The binder, a nanobody, covered a surface where a β-strand meets neighbouring helices on a RelE/ParE family toxin from an alphaproteobacterial type II toxin-antitoxin system. This surface combined a leucine-rich hydrophobic patch with charged and polar borders. All structures and outcomes described here were computed, and binding was never measured.

Target sequence: MKRTVRLTQTARRDLLRLEDFLAEKSPEAANRAMNALSGALLSLGEHAERGRPAQEPGLRQINVPFGNSGYVIRYRIGPSAVVVTRVKHARER

Starting nanobody: EVQLVESGGGLVKPGGSLRLSCAASGFAFDDYTMAWFRQAPGKEREFVSAISSDGSTKYVDSVKGRFTISRDNAKNSLYLQMNSLRAEDTAVYYCAAAFFSVRSPGLVAYWGQGTLVTVSS

Backbone model:
């Protein structure tokens, strides 16, 4: 089943924070990381069930590899949309 | 299915005007930043203009003052008014939707198929 992908305000702020952090050190790394995240977000429209259950009930997550670490996207699957709730660096609490 | 369908391209003399349209369907149009990119023959696709969900706009320097981007969320439509056209504006123009910004081309989620604009003296 194909669904639209939506981001909560928190998830939008997460993405901006992650981009700004990387861009301060390397604008090129920020572009590559955001490309990887965008590709992963797009994939959730068709393949959201591939994520693992998160600790929070009703939420799933996928890992997005990047460099020596990566990112985690947390989301909920709704009837017509996947709602992305958080985007974190893989080692964030 | 997500679709972005551009229209309004054509042949125009320098100094002339064209208005491009992009009809969008299959996604939550209101939530996305919408943008125009263009690609001249033999060149890389380049950013032209964007309009965010809150109406904020951005333009590449070479089109400022000549091009105006707008959106109509009730019609799921994006527009580009192009005035004072020049030969260097000749390109295929693409409608694009991005999740939250267009600072990087990699944040573009959906692309249209393009509409050709030819400016010929």

Initially, the binder's CDR1 loop met target Val5, Arg6 and Arg12, while CDR3 lay across the hydrophobic patch. Numbering is sequential along each chain and follows no antibody scheme. Each round was built on and compared with the working design, the best obtained up to then.

## Round 1: V108Y

Binder Val108, in CDR3, had no persistent contact with the target. V108Y was predicted to impair binding and was discarded. The complex could not be modelled reliably, and the original contacts offered no explanation.

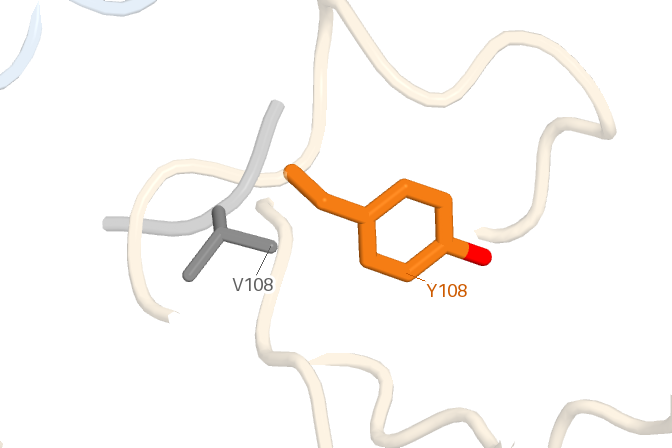
V108Y, with no target residue near enough to draw; close-ups show old side chains in gray, new ones in orange and target residues in blue. Each close-up shows one of several predicted models, with close polar atoms joined by dashes; the text counts only contacts that most of the models share.

## Round 2: D31R

In CDR1, Asp31 formed a salt bridge with target Arg6 and a backbone hydrogen bond to Arg12. D31R was expected to hurt, so Asp31 stayed. No dependable binding mode emerged, plausibly because the new positive charge repelled both target arginines.

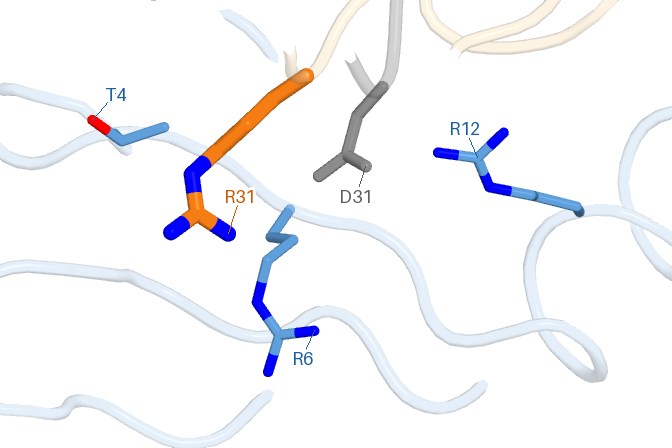
D31R beside target Thr4, Arg6 and Arg12.

## Round 3: D31E and F99E

D31E lengthened the acid facing target Arg6, while F99E replaced a CDR3 ring resting on target Val5, Leu7, Leu41 and Leu42. The pair was predicted to bind worse and was dropped. Its placement was uncertain. Burying a charge among hydrophobic residues seemed the likelier cause, although neither substitution was isolated.

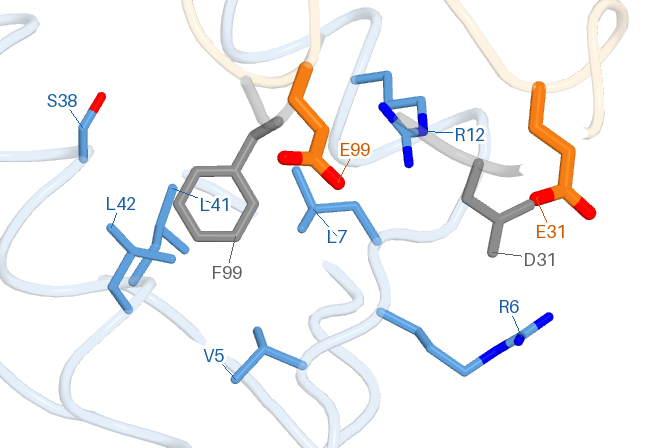
D31E and F99E with target Val5, Arg6, Leu7, Arg12, Leu41 and Leu42.

## Round 4: F99Y

F99Y added a hydroxyl to the same binder ring on the hydrophobic patch. It was predicted to be harmful, and Phe99 remained. No reliable complex resulted, suggesting that this site had little tolerance for polar groups.

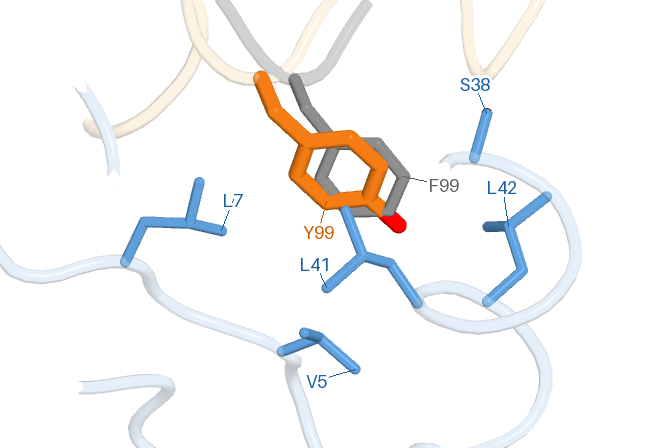
F99Y among target Val5, Leu7, Ser38, Leu41 and Leu42.

## Round 5: A28T and A109V

Ala28 in CDR1 had no regular partner, and Ala109 in CDR3 only grazed target Leu42. Together, A28T and A109V were predicted to improve binding and entered the working design. Binder Thr28 rested against target Arg6, while Val109 brushed target Ser38. The added packing on Arg6 may have contributed, but the two effects were not separated.

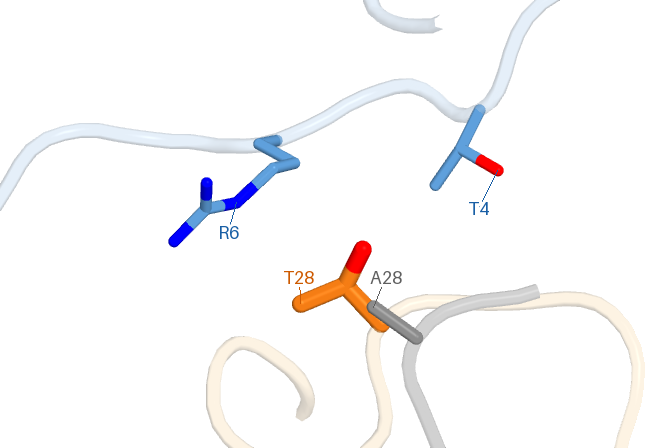
A28T near target Thr4 and Arg6.

## Round 6: F100Y

Phe100 in CDR3 lay against target Leu15 and Met34. F100Y was expected to hurt and was rejected. The tyrosine contacted target Leu15 and Leu16, leaving Met34, and binder Ser101 lost its hydrogen bond to target Glu19. Accommodating the hydroxyl probably displaced the ring and its neighbour.

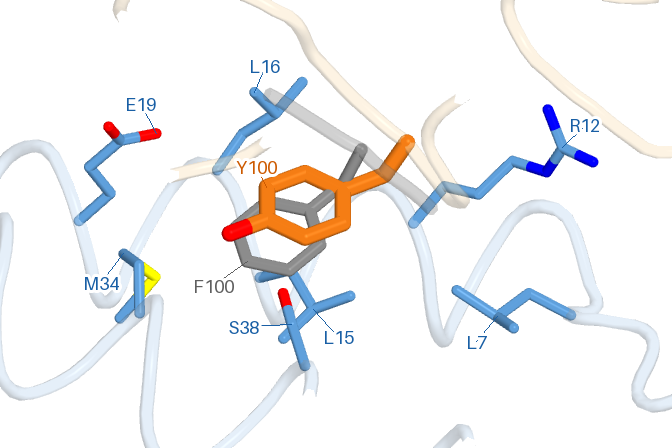
F100Y with target Leu15, Leu16, Glu19 and Met34.

## Round 7: G106E and V109A

In CDR3, G106E replaced a glycine skimming target Asn35, and V109A reverted a valine lightly touching target Ser38. The combination was predicted to impair binding and was not kept. Without a trustworthy model of the complex, the added charge and the smaller side chain both remained possible causes.

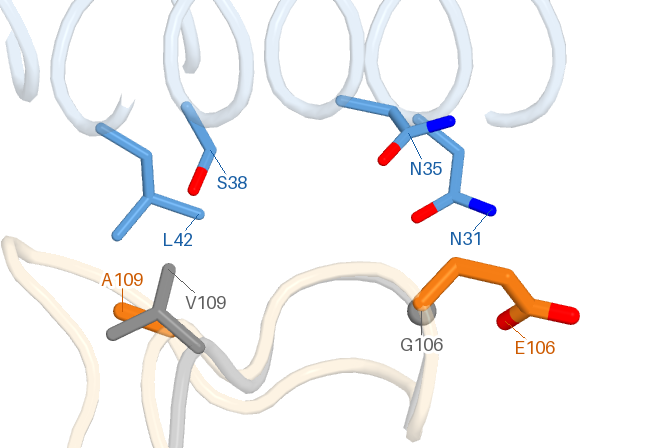
G106E and V109A near target Asn31, Asn35, Ser38 and Leu42.

## Round 8: L107N

Leu107 in CDR3 sat against target Met34 and Asn35. L107N was predicted to bind better and was adopted. The asparagine still touched Met34 and hydrogen-bonded to target Glu19, while the backbone of binder Gly106 bonded to target Asn31. These polar contacts apparently outweighed the loss of the salt bridge from binder Arg103 to target Glu19.

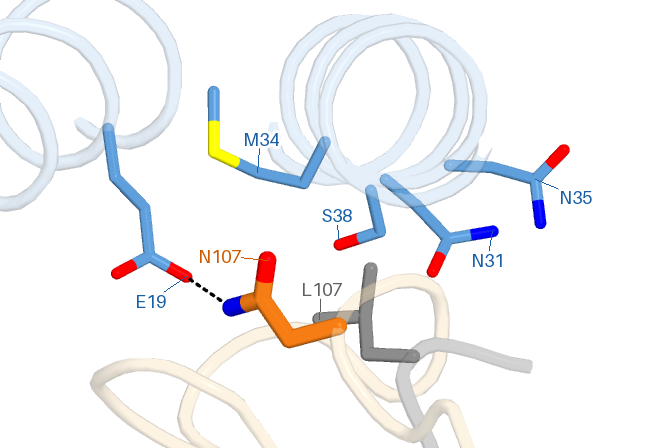
L107N with target Glu19, Asn31, Met34 and Asn35.

## Round 9: D54N

Asp54 in CDR2 made no lasting target contact. D54N was predicted to be harmless but brought no gain, so it was not retained. The asparagine was equally unengaged, which probably explained why the charge mattered little.

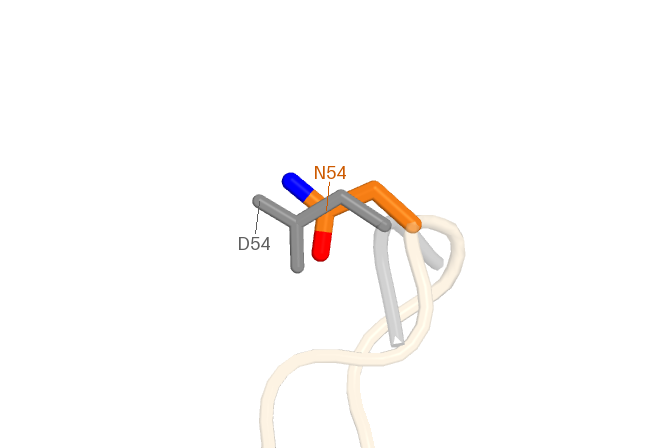
D54N, with no target residue within drawing distance.

## Round 10: D30E and R103P

Asp30 in CDR1 lacked a stable partner, whereas Arg103 in CDR3 leaned on target Glu19 and formed a salt bridge with target Asp20. D30E with R103P was predicted to improve binding greatly, and both were carried forward.

The binder shifted on the target. Its Glu30 formed a salt bridge with target Arg6, and Pro103 made no consistent contact. Binder Thr28 gained packing against target Arg6, Asp31 a salt bridge to target Arg12, and Tyr32 a hydrogen bond to the target Val5 backbone. Binder Phe100 left target Leu16, and both hydrogen bonds gained in round 8 disappeared. The longer acid and a proline-stiffened loop may have seated CDR1 better, though their contributions were unresolved.

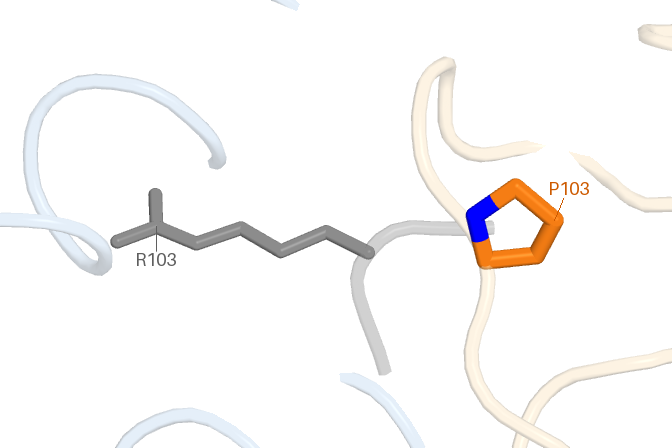
R103P, with the previous binder superimposed on the new pose and no target residue near enough to draw.

## Round 11: F27R

Phe27 in CDR1 made marginal contact with target Thr4. F27R was predicted to be harmful and was set aside. The arginine found no steady partner. Despite new packing elsewhere, binder Tyr32 lost its bond to target Val5, and binder Phe99 and Asn107 lost packing against target Ser38 and Asn35, respectively. The ring may have supported the shape of CDR1.

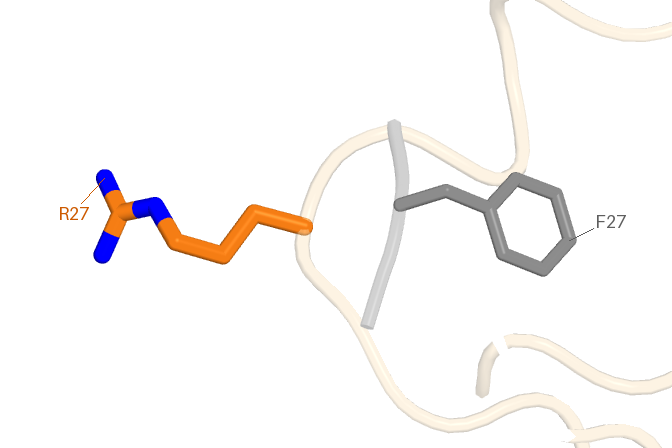
F27R, with the previous binder overlaid on the new pose and no target residue in drawing range.

## Round 12: P103R and G106E

P103R restored arginine where binder Pro103 had no regular contact, and G106E altered the glycine grazing target Asn35. This variant was predicted to bind far worse and was discarded. Arg103 formed a salt bridge with target Glu19, and Glu106 only brushed Asn35. Binder Ser101 and Val102 lost their backbone bonds to Glu19, and Phe100 left target Leu37. The arginine may have competed with the loop backbone for Glu19, although G106E could also have contributed.

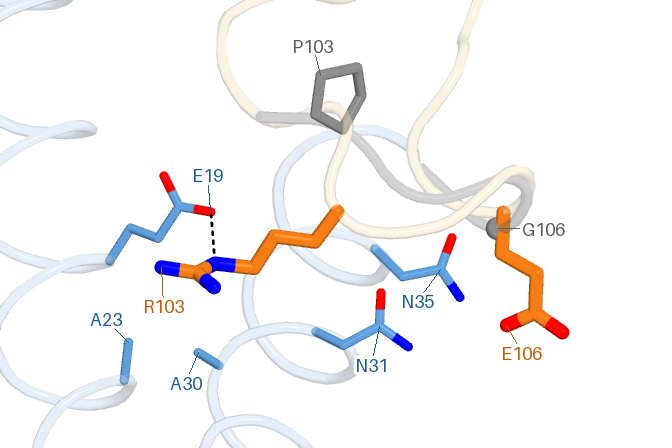
P103R and G106E with target Glu19, Asn31 and Asn35.

## Round 13: T33N

Thr33 in CDR1 did not consistently touch the target. T33N was expected to help and joined the working design. Asn33 had no stable partner either, so the contacts did not explain the gain.

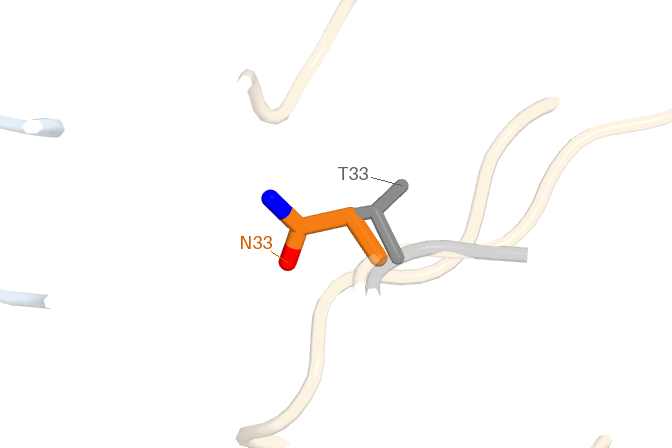
T33N, with no target residue close enough to show.

## Round 14: G26Q and F100I

Gly26 in CDR1 skimmed target Thr4, while binder Phe100 nestled against target Leu15, Glu19, Met34 and Leu37. G26Q with F100I was predicted to impair binding severely, and neither was kept. Gln26 had no steady contact, and Ile100 retained only Met34. Binder Thr28 and Glu30 also lost target Arg6, and Asp31 lost its bond to target Leu7. Isoleucine probably filled the ring's space poorly, but a cost from G26Q could not be excluded.

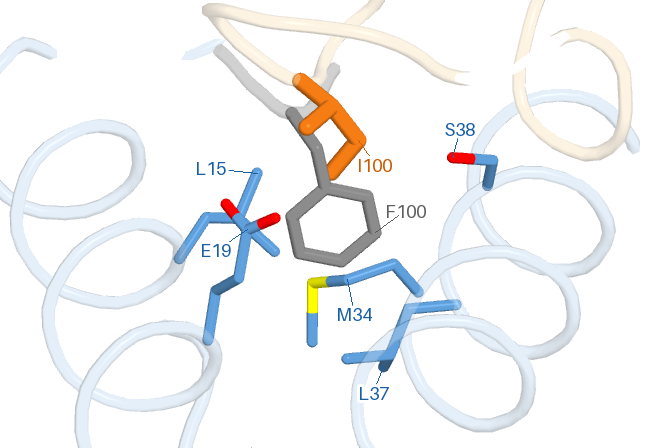
F100I among target Leu15, Glu19, Met34 and Leu37.

## Round 15: F99E and N107Y

Binder Phe99 occupied the hydrophobic patch, and Asn107 touched target Met34 while hydrogen-bonding to target Asn35 and Ser38. F99E with N107Y was expected to hurt badly and was rejected. The binder could not be placed with confidence. A buried charge, a bulky ring among the polar contacts, or both could have been responsible.

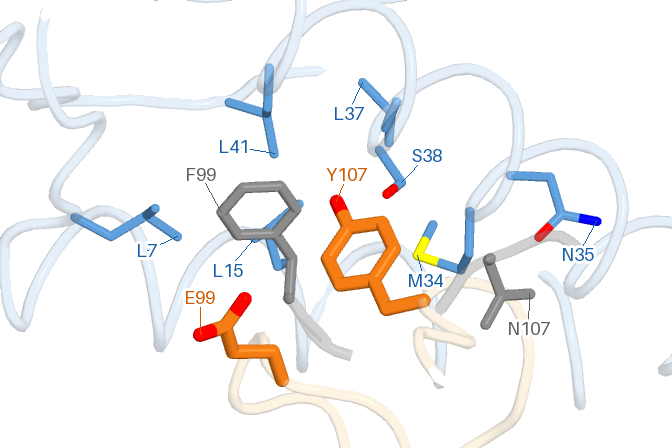
F99E and N107Y with target Leu7, Met34, Asn35, Ser38 and Leu41.

## Round 16: N107E

Binder Asn107 bonded to target Asn35 through both side chain and backbone, and to Ser38 through its backbone. N107E was predicted to bind worse, so asparagine stayed. Glutamate preserved packing against target Met34 and Asn35 but none of those bonds. Binder Gly106 gained a backbone bond to Asn35, while Ser104 lost its bond to target Asn31. A short, neutral amide seemed better suited to this network.

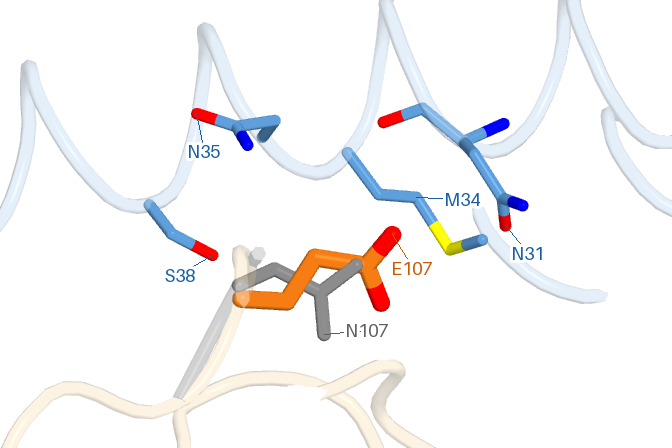
N107E beside target Asn31, Met34, Asn35 and Ser38.

## Round 17: G106E

Binder Gly106, in glancing contact with target Asn35, was now substituted alone. G106E was predicted to be harmful and was dropped. The glutamate scarcely reached target Asn31 and Asn35. Binder Asn107 exchanged its existing Asn35 contacts for bonds to target Asn31 and the Asn35 backbone, suggesting that glycine had helped position its neighbour.

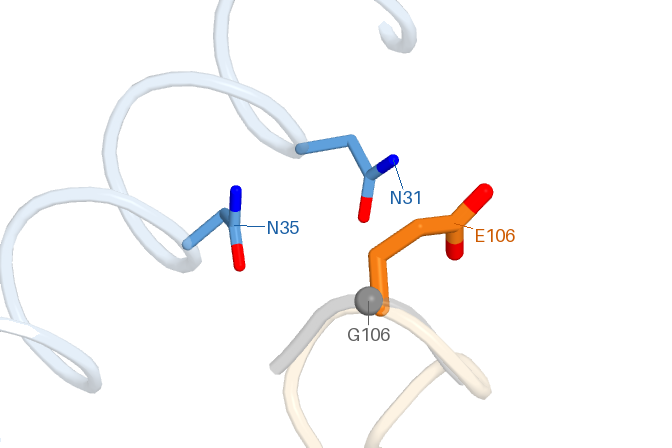
G106E near target Asn31 and Asn35.

## Round 18: T28Q

Binder Thr28 rested on target Arg6. T28Q was predicted to leave binding about the same, and the working design kept threonine. Glutamine maintained the packing, which may have sufficed even though binder Glu30 lost its salt bridge to Arg6.

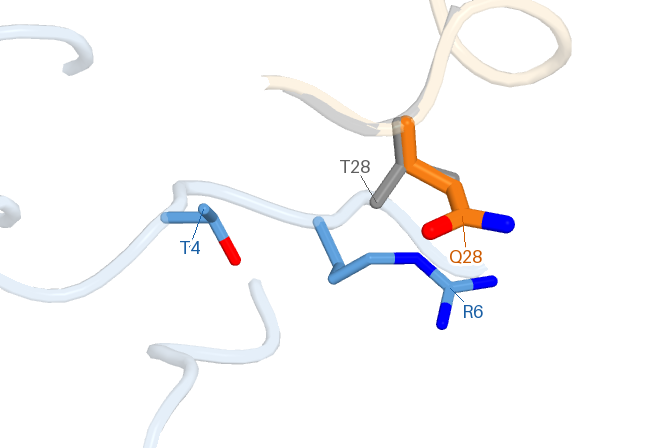
T28Q beside target Thr4 and Arg6.

## Round 19: D31L

Binder Asp31 formed salt bridges with target Arg6 and Arg12 and hydrogen-bonded to the Leu7 backbone. D31L was predicted to bind far worse and was discarded. Leucine merely lay against Arg12. Binder Thr28 and Glu30 lost target Arg6, and Asn107 lost a bond to target Asn35. The carboxylate had probably anchored CDR1.

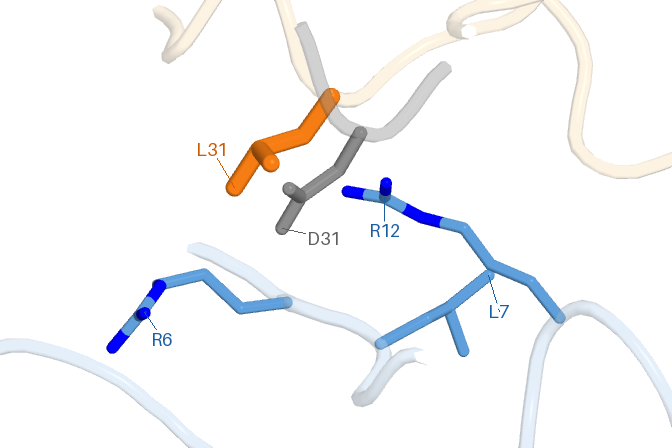
D31L with target Arg6, Leu7 and Arg12.

## The resulting design

The best design, reached in round 13, carried A28T, D30E, T33N, R103P, L107N and A109V. It was predicted to bind far better than the starting nanobody, with a confidently modelled interface.

Final sequence: EVQLVESGGGLVKPGGSLRLSCAASGFTFEDYNMAWFRQAPGKEREFVSAISSDGSTKYVDSVKGRFTISRDNAKNSLYLQMNSLRAEDTAVYYCAAAFFSVPSPGNVVYWGQGTLVTVSS

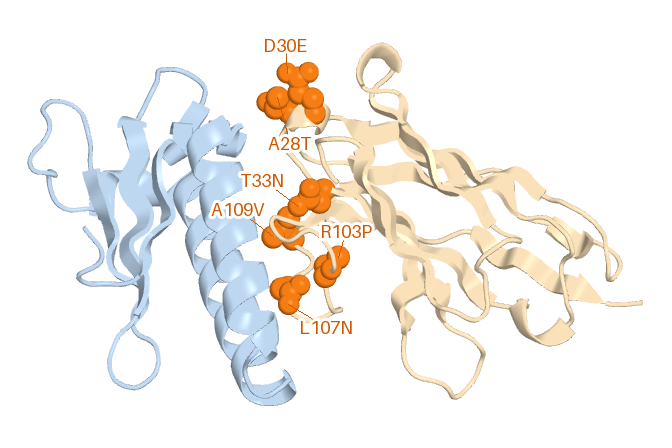
The final complex, with the target in pale blue, the binder in pale orange and side chains that differ from the start as orange spheres.

The predictions favored an acidic CDR1 facing target Arg6 and Arg12, centred on binder Asp31 and supported by Glu30, threonine or glutamine at position 28, and Tyr32 bonding to the target strand. On the hydrophobic patch they favored phenylalanine at binder positions 99 and 100, with Val109 and Tyr110 covering target Leu42. At the polar border they favored binder Gly106 and Asn107 beside target Asn35, with the backbone of binder Ser101 and Val102 engaging target Glu19. Binder Phe27 and Asn33 were preferred despite little direct contact, as was Pro103, although only in paired substitutions.

The predictions argued against a positive or hydrophobic side chain at binder position 31, a hydroxyl on either central phenylalanine, glutamate at 106 or 107, arginine at 27 and tyrosine at 108. Glutamate at 99 and isoleucine at 100 also looked unfavorable, but neither was tested alone.